Designing a nanobody against a TusA-related sulfurtransferase

The target is a TusA-related sulfurtransferase from Bacillota, or possibly one domain of it.

Target sequence: MTKQEFLKKIDTDKLNIGEYIIILDKLSDAPLVLGCVYDQGVWNVYETRERGGHFIIKKIDNEDEAFDYFYKIVLSQHNRLNN

The binder is a 126-residue nanobody that starts as: EVQLVESGGGLVQPGGSLRLSCAASGRGFSRYYMAWYRQAPGKGRELVAGISGVGVTTYADSVKGRFTISRDNAKNTLYLQMNSLRPEDTAVYYCVAARIAVIDKYGNVQEINEYWGQGTLVTVSS

Computed backbone of the complex, before any changes:
């Protein structure tokens, strides 16, 4: 999916990721971030820890595949909160 | 669902200070991204400041160093300390709660599944 389709889908699906925020197009070390950023020819899907600091989950070449994967990460966080 | 009630607005002279409060009702306050927006007469709404459930903050450039956003999750309350007020800060200030906040590389915030308070008027005038 495109970035715009991703934004529409998380709204439509009424997702809840608790205290996490989403950061797009920037690498952040802030606490409790789910992120997706294009850097040096690849999309980096990452998260940060409760006390900060990032961890790269996956690197993906194609933008649509990156946002498809990132949606799965956001949905996984939602499912952890709702069991 | 969350209900939001702002208070603390009023008339203040340039250089003065105000503290806005937003009382939230409903469950799960600590999980919401909270923000202050403002709307000057004849203008659109603009982000002033935002804060995550764990205290990650964002500020508009126009208020950095003068305004401080904070929250007390135990009291379900959001605050905005406004110092060094200017006539340009005159606006209705709105409390916003969002289930998800999406922030871009420029610091722009898109709130998802958001709730709005009724607003509180701040007037900065000699």
């Amino acid at each position: 999916m495109t970035k715009q389709e991703f934004l529409k889908k998380i709204d439509t699906d009424k997702l809840n990721i608790g205290e996490y925020i989403i950061i797009l197009d920037k690498l952040s070390d802030a606490p409790l971030v789910l992120g997706c950023v294009y850097d040096q020819g690849v999309w980096n899907v990452y998260e940060t820890r409760e006390r900060g600091g990032h961890f790269i989950i996956k690197k993906i070449d194609n933008e649509d595949e990156a946002f498809d994967y990132f949606y799965k990460i956001v949905l996984s966080q939602h499912n952890r909160l709702n069991n | 669902e969350v209900q939001l009630v702002e208070s603390g607005g009023g008339l203040v002279q340039p250089g003065g200070s105000l503290r806005l409060s937003c009382a939230a009702s409903g469950r799960g306050f600590s999980r919401y991204y909270m923000a202050w927006y403002r709307q000057a007469p004849g203008k659109g709404r603009e982000l002033v400041a935002g804060i995550s459930g764990v205290g990650v903050t964002t500020y508009a450039d126009s208020v950095k160093g003068r305004f401080t956003i904070s929250r007390d999750n135990a009291k379900n309350t959001l605050y905005l300390q406004m110092n060094s007020l200017r006539p340009e800060d005159t606006a209705v200030y709105y409390c916003v709660a969002a289930r998800i906040a999406v922030i871009d590389k420029y610091g722009n915030v898109q709130e998802i599944n958001e709730y709005w308070g009724q607003g509180t008027l701040v007037t900065v005038s000699s």

The site centres on a hydrophobic strand of the target, I21 to L24. Around it lie L7, I10 and D11 in helices, and loops that carry K14 to E19, D25, K26 and A30 to L32. The nanobody meets this surface with its loops CDR1, CDR2 and CDR3. Residues are numbered sequentially along each chain, not by an antibody scheme.

Every structure and outcome here comes from computation, not from measurement. Each mutant is made from the best design so far, the baseline, and its replacements are kept only if it improves on that design.

A101 in CDR3 makes a backbone hydrogen bond with target I22. Is predicted binding gained or reduced with A101S? Reduced, and greatly. The mutant has no reliable pose. Serine adds only a hydroxyl, but a polar group may be costly to bury against this hydrophobic strand.

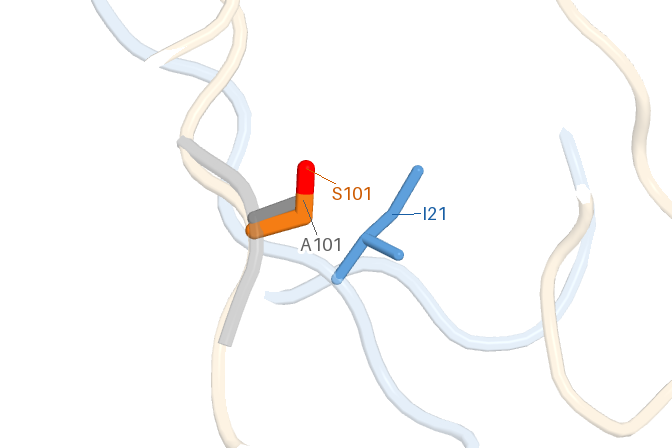
A101S beside target I21, with the old side chain gray, the new one orange and target residues blue. The close-ups each come from a single predicted structure, whose polar contacts are dashed; the description keeps to bonds found in a majority of the models.

In CDR3, D104 grazes target L24, and N113 grazes target D11, K14 and L15. What does D104N+N113Y do to predicted affinity? It reduces it sharply. N104 stays marginal, while Y113 lies against target I10 and D11 and hydrogen-bonds to the backbone of target L7. These added contacts do not explain the loss, and neither replacement can be singled out.

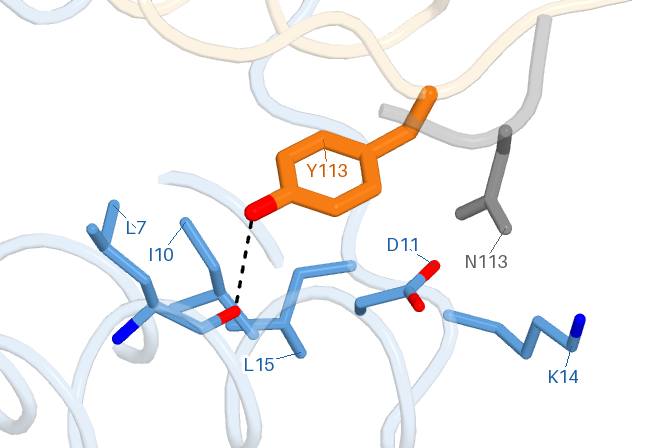
N113Y with target L7, I10, D11, K14 and L15.

V102 in CDR3 nestles among target L7, I22 and L24. Is the V102Y mutant expected to bind more tightly than the baseline? No; predicted binding is far weaker, and no dependable complex emerges. The hollow between these aliphatic side chains probably has too little room for an aromatic ring.

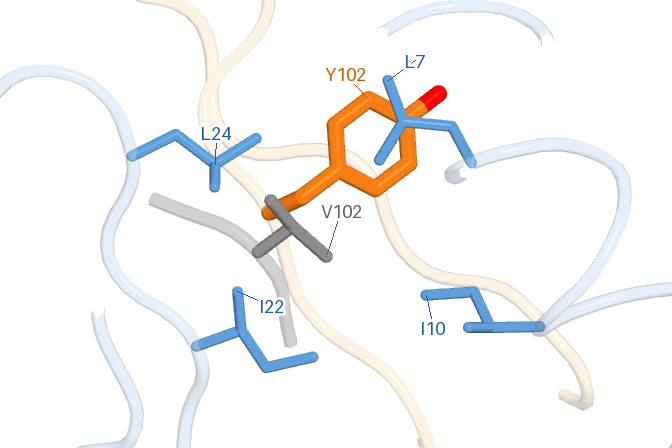
V102Y laid onto the baseline's pose, with target L7, I10, I22 and L24.

S30 in CDR1 brushes target E19, and V56 in CDR2 rests on target A30 and P31. Is modelled binding gained or reduced with S30Y+V56L? Much reduced. Y30 packs against target E19, L56 meets target I21 and A30, and the binder's Y33 loses target I21. The longer leucine may displace Y33, though the new tyrosine could also contribute.

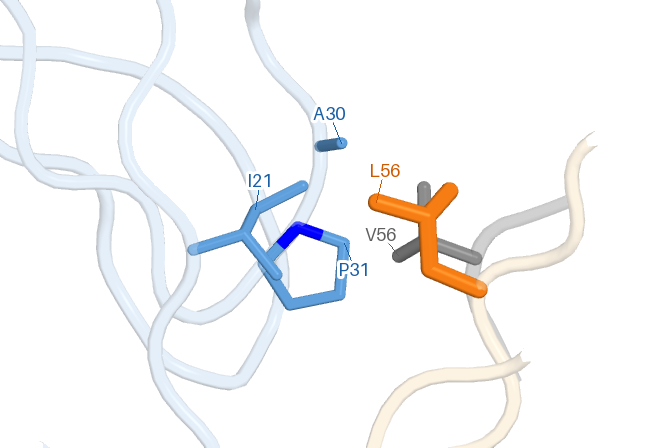
V56L with target I21, A30 and P31.

In CDR2, G53 just reaches target E19, while V54 sits against target E19 and L32. What does G53K+V54Y do to computed affinity? It lowers it steeply and leaves the pose uncertain. Lysine might seem a good partner for glutamate, but much larger residues side by side may crowd this turn.

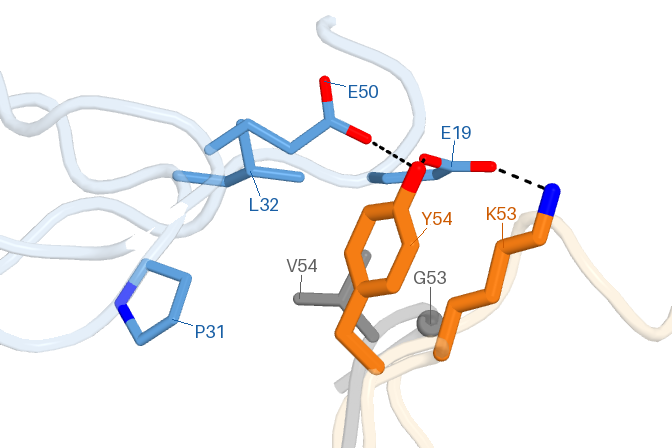
G53K and V54Y with target E19, P31, L32 and E50.

Y33 in CDR1 leans on target I21, and V56 in CDR2 on target A30 and P31. Is Y33A+V56L predicted to bind more tightly than the baseline? No, far more weakly. The nanobody cannot be placed with confidence. Removing the ring plausibly uncovers target I21, but V56L has now appeared in two losing pairs and may share the blame.

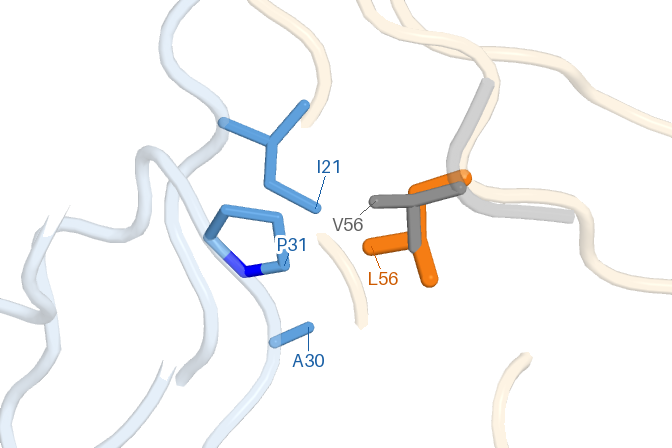
V56L beside target I21, A30 and P31.

V54 in CDR2 contacts target E19 and L32. K105 in CDR3 makes a backbone hydrogen bond with target L24 and lies against target D25. Is predicted binding gained or reduced with V54D+K105P? Heavily reduced, with no trustworthy pose. Either replacement could be responsible: aspartate brings negative charge near a glutamate, and proline restricts the backbone and removes its amide hydrogen.

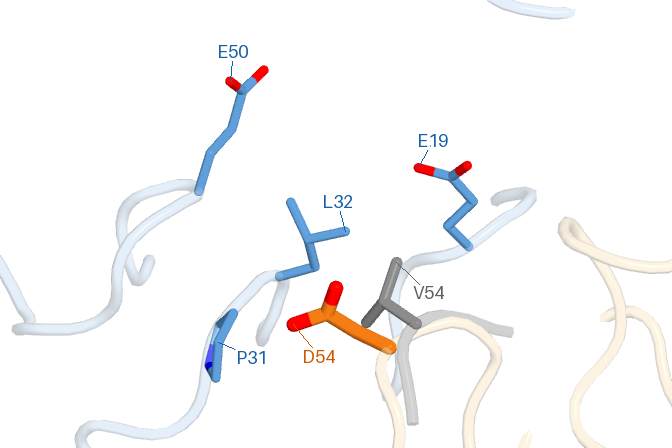
V54D with target E19, P31, L32 and E50.

The binder's S30 and G53 both skim target E19. What does S30G+G53E do to expected affinity? It cuts it severely, and the complex has no settled arrangement. The new glutamate may repel target E19 or strain a turn that needs glycine, while the new glycine may loosen CDR1.

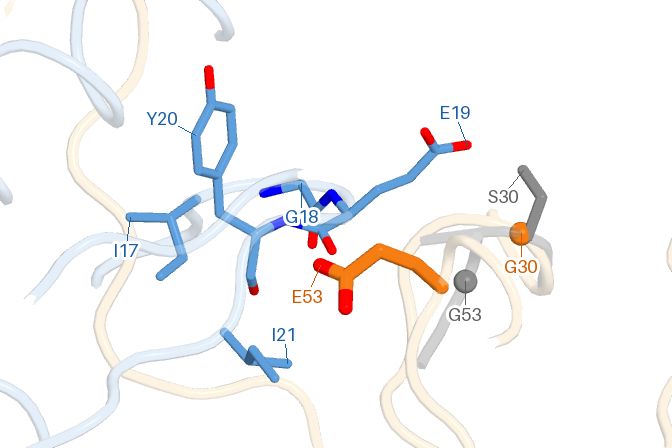
S30G and G53E laid onto the baseline's pose, with target I17 through I21.

K105 holds the end of the target strand at L24 and D25. Does the K105D mutant bind more tightly in the prediction? No; it is much weaker. D105 gives up those contacts for a salt bridge with target K3, and the binder's I103 gains packing on target I23. Lysine probably suits the acidic D25 and helps keep the backbones paired, which a new salt bridge does not appear to make up for.

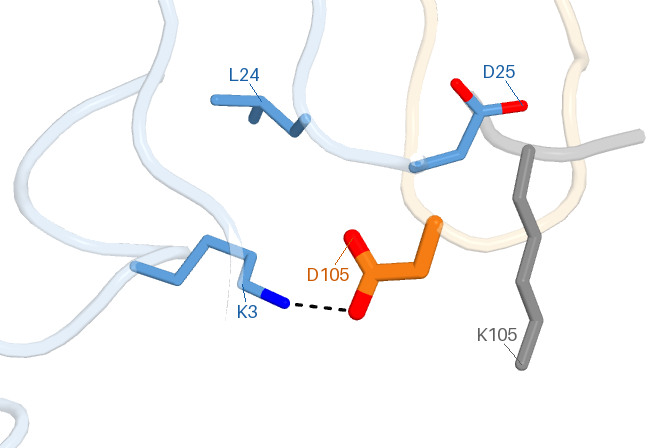
K105D with target K3, L24 and D25, the old binder laid onto the new pose.

R31 in CDR1 covers target G18, and A101 in CDR3 pairs with the backbone of target I22. Is computed binding gained or reduced with R31K+A101S? Greatly reduced, with no convincing pose. A101S gives a large loss by itself, so this mutant says little about lysine at position 31.

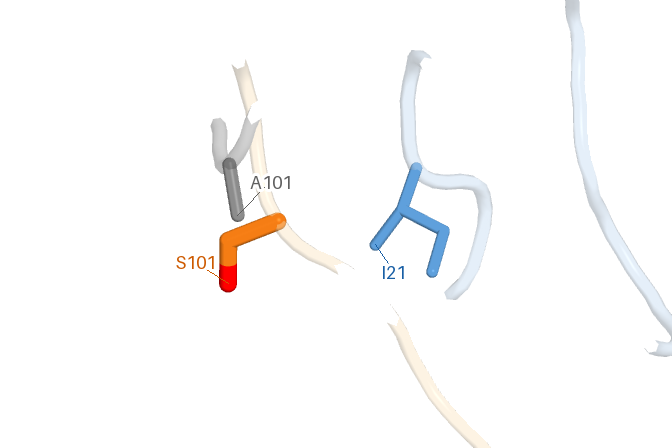
A101S next to target I21.

I112 in CDR3 lies against target I10 and D11. What does I112G do to predicted affinity? It reduces it drastically, and the nanobody's placement becomes unreliable. Glycine has no side chain to cover the helix, and its flexibility may also unsettle CDR3.

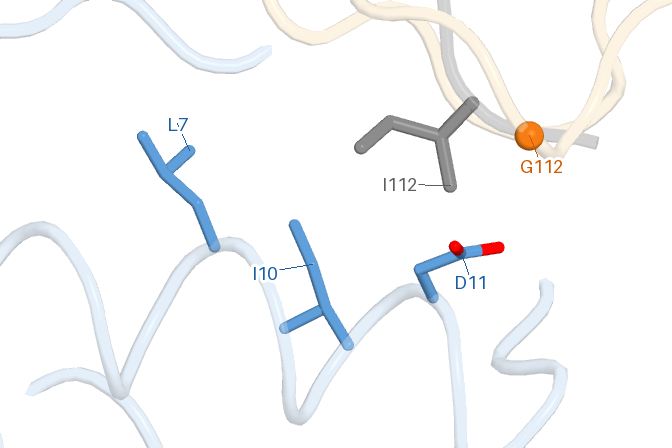
I112G laid onto the baseline's pose, with target L7, I10 and D11.

R99 in CDR3 has only glancing contact with target L15, N16 and G18. Is R99Y expected to bind more tightly than the baseline? No; modelled binding is far weaker, without a credible pose. Such light contacts hardly explain the result, though arginine may support the loop's shape, or a rigid ring may not fit.

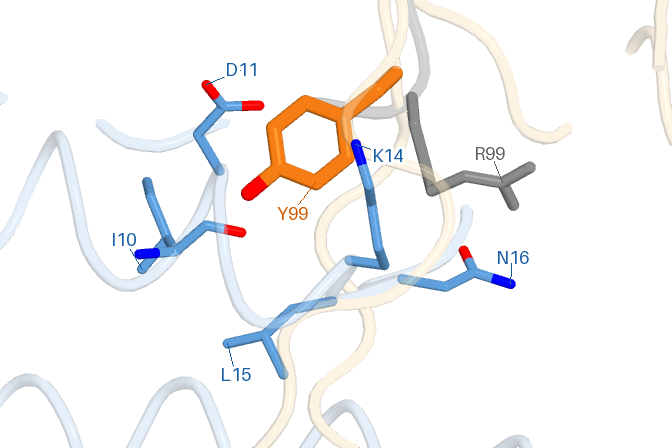
R99Y laid onto the baseline's pose, with target I10, D11, K14, L15 and N16.

G28 in CDR1 has no lasting contact with the target. Is predicted binding gained or reduced with G28D? Gained, by a large margin, and this mutant becomes the baseline. D28 makes no steady contact either, so the contacts offer no explanation. One possibility is that replacing a flexible glycine steadies CDR1 in a useful shape.

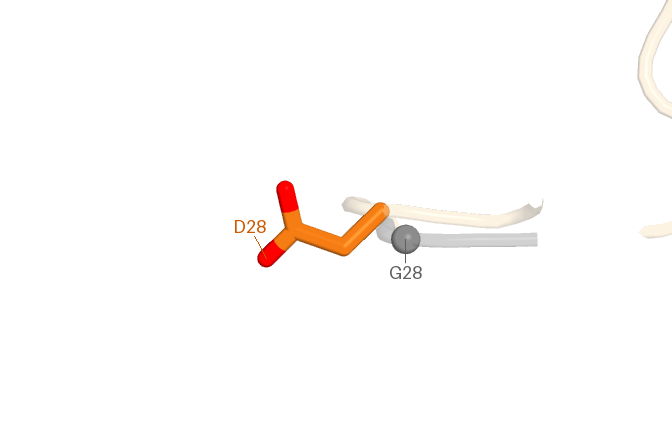
G28D, with no target residue close enough to draw.

V102 sits between target L7, I22 and L24. What does V102W do to modelled affinity? It lowers it greatly, and no reliable pose is found. Tryptophan fares like tyrosine, which strengthens the inference that this hydrophobic spot needs a compact side chain.

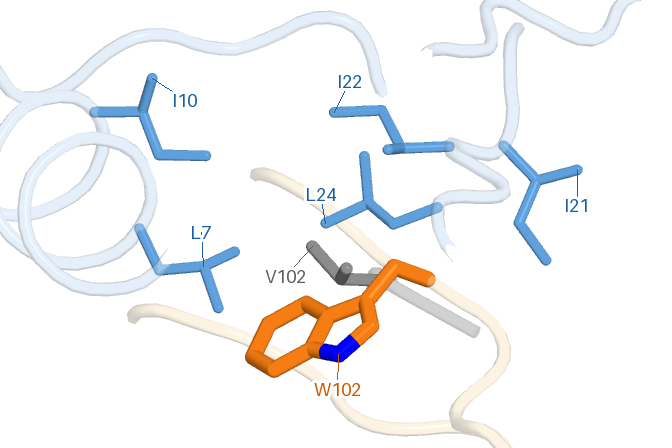
V102W with target L7, I10, I21, I22 and L24.

R31 in CDR1 rests on target G18, while E111 in CDR3 has no steady partner on the target. Is R31N+E111L predicted to bind more tightly than the baseline? Yes, and both replacements join G28D in the new baseline. N31 still meets target G18, and L111 finds no lasting contact. Their contacts leave the gain unexplained, and neither replacement can take the credit alone.

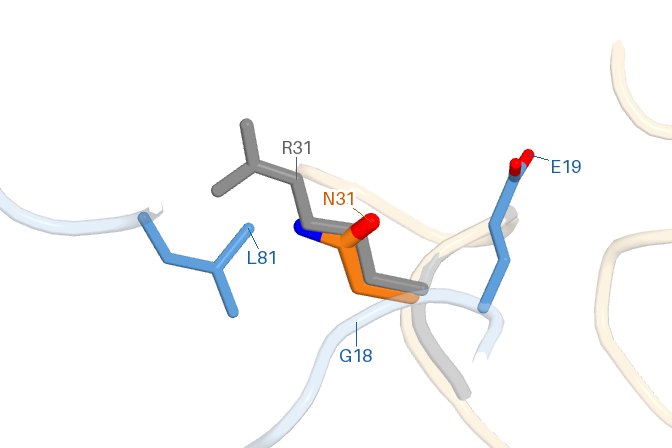
R31N with target G18, E19 and L81.

The binder's N31 now sits on target G18, and its N113 brushes target I10, D11, K14 and L15. Is expected binding gained or reduced with N31L+N113D? Reduced. L31 reaches target E19 as well as G18, but D113 has no steady contact, and I100 in CDR3 loses its packing on target I10, N16 and I22. Repulsion between D113 and target D11 might shift the loop, though the leucine's effect cannot be separated.

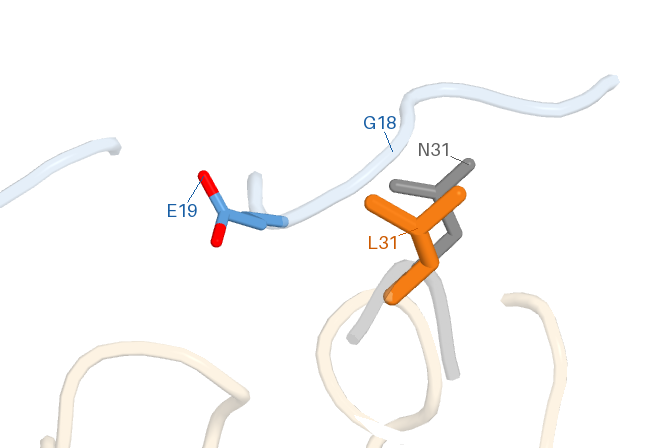
N31L with target G18 and E19.

A101 meets target I22 through its backbone. What does A101Y do to computed affinity? It reduces it sharply. Y101 keeps the hydrogen bond and packs against target I21, while the binder's I103 and N113 gain target I23 and K14, respectively. However, Y33 loses target I21, and V56 loses target A30 and P31. The ring seems to win its own contact by pushing CDR1 and CDR2 away.

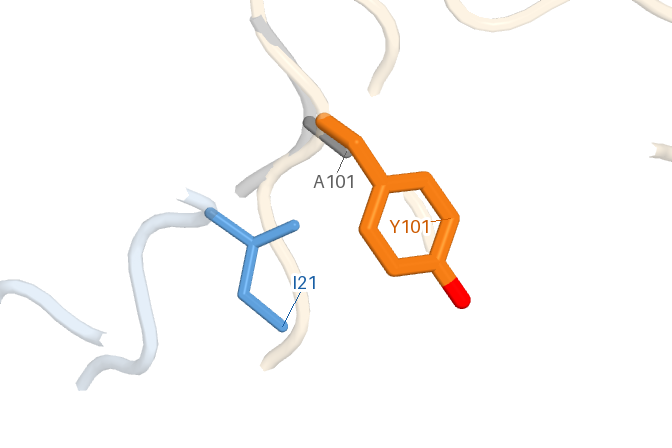
A101Y beside target I21.

A101 and K105 pair with the target backbone at I22 and L24, and K105 also touches target D25. Does A101M+K105Y bind more tightly in the prediction? No; it is weaker. M101 keeps its hydrogen bond and adds target I21, and I103 gains target I23. Y105 trades the lysine's contacts for target K3, and I100 loses target I10 and N16. Both bulk at 101 and the loss of lysine at 105 are plausible causes, given the earlier mutants.

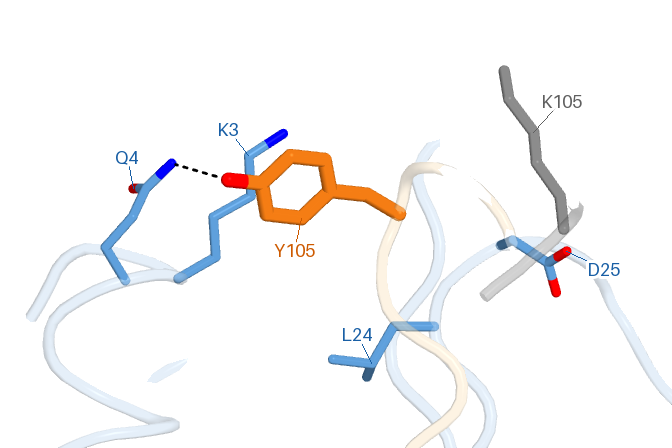
K105Y with target K3, Q4, L24 and D25, the old binder laid onto the new pose.

In CDR1, S30 grazes target E19 and Y33 lies on target I21. Is predicted binding gained or reduced with S30P+Y33H? Greatly reduced. P30 has no steady contact, and H33 leaves target I21 to pack against target E19 and hydrogen-bond to the target backbone at G18 and Y20. V56 loses target A30 and P31, and I100 loses target N16. The polar bonds may be a poor trade for hydrophobic packing, or proline may distort the loop.

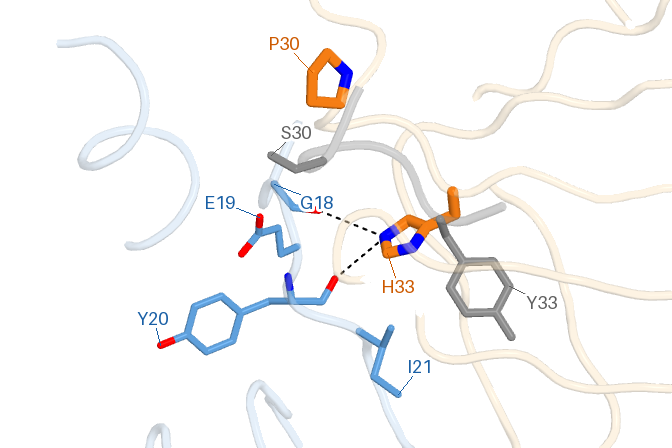
S30P and Y33H with target G18, E19, Y20 and I21.

The best design overall is G28D+R31N+E111L. It is predicted to bind far better than the starting nanobody, and its interface is modelled with confidence.

Final sequence: EVQLVESGGGLVQPGGSLRLSCAASGRDFSNYYMAWYRQAPGKGRELVAGISGVGVTTYADSVKGRFTISRDNAKNTLYLQMNSLRPEDTAVYYCVAARIAVIDKYGNVQLINEYWGQGTLVTVSS

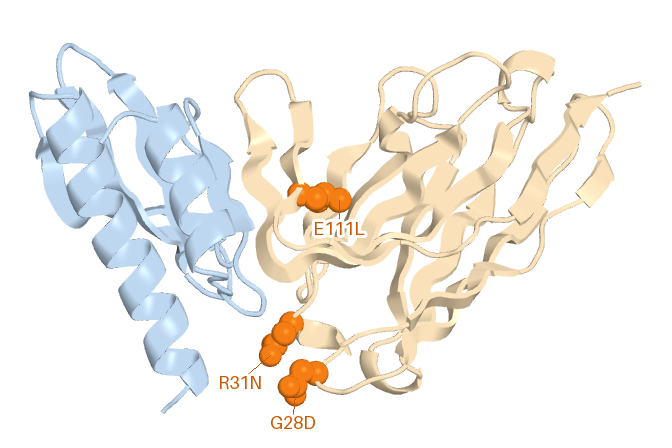
The whole final complex, with the target pale blue, the binder pale orange and the side chains that differ from the start as orange spheres.

Against this target, the predictions favor a CDR3 that pairs with the exposed strand, with the backbones of A101, I103 and K105 hydrogen-bonded to target I22 and L24. Position 101 does best with small, nonpolar alanine, and 105 with lysine beside target D25. Aliphatic side chains cover the neighbouring surface: compact V102 among target L7, I22 and L24, I100 across target I10, L15 to I17 and I22, and I112 on target I10 and D11. Arginine is preferred to tyrosine at 99, where it ends up against target N16.

In the other loops, the favored arrangement has Y33 on target I21, glycine at 53, V54 against target E19 and L32, and V56 against target I21, A30 and P31. The predicted gains come from outside this core, through aspartate at 28 and the pair of asparagine at 31 and leucine at 111, for reasons the contacts do not reveal.

The predictions disfavor aromatic rings at binder positions 101 and 102, serine at 101, aspartate at 105 and glycine at 112. They also warn against buying a new salt bridge, hydrogen bond or patch of packing at the cost of the strand pairing or the hydrophobic contacts around it.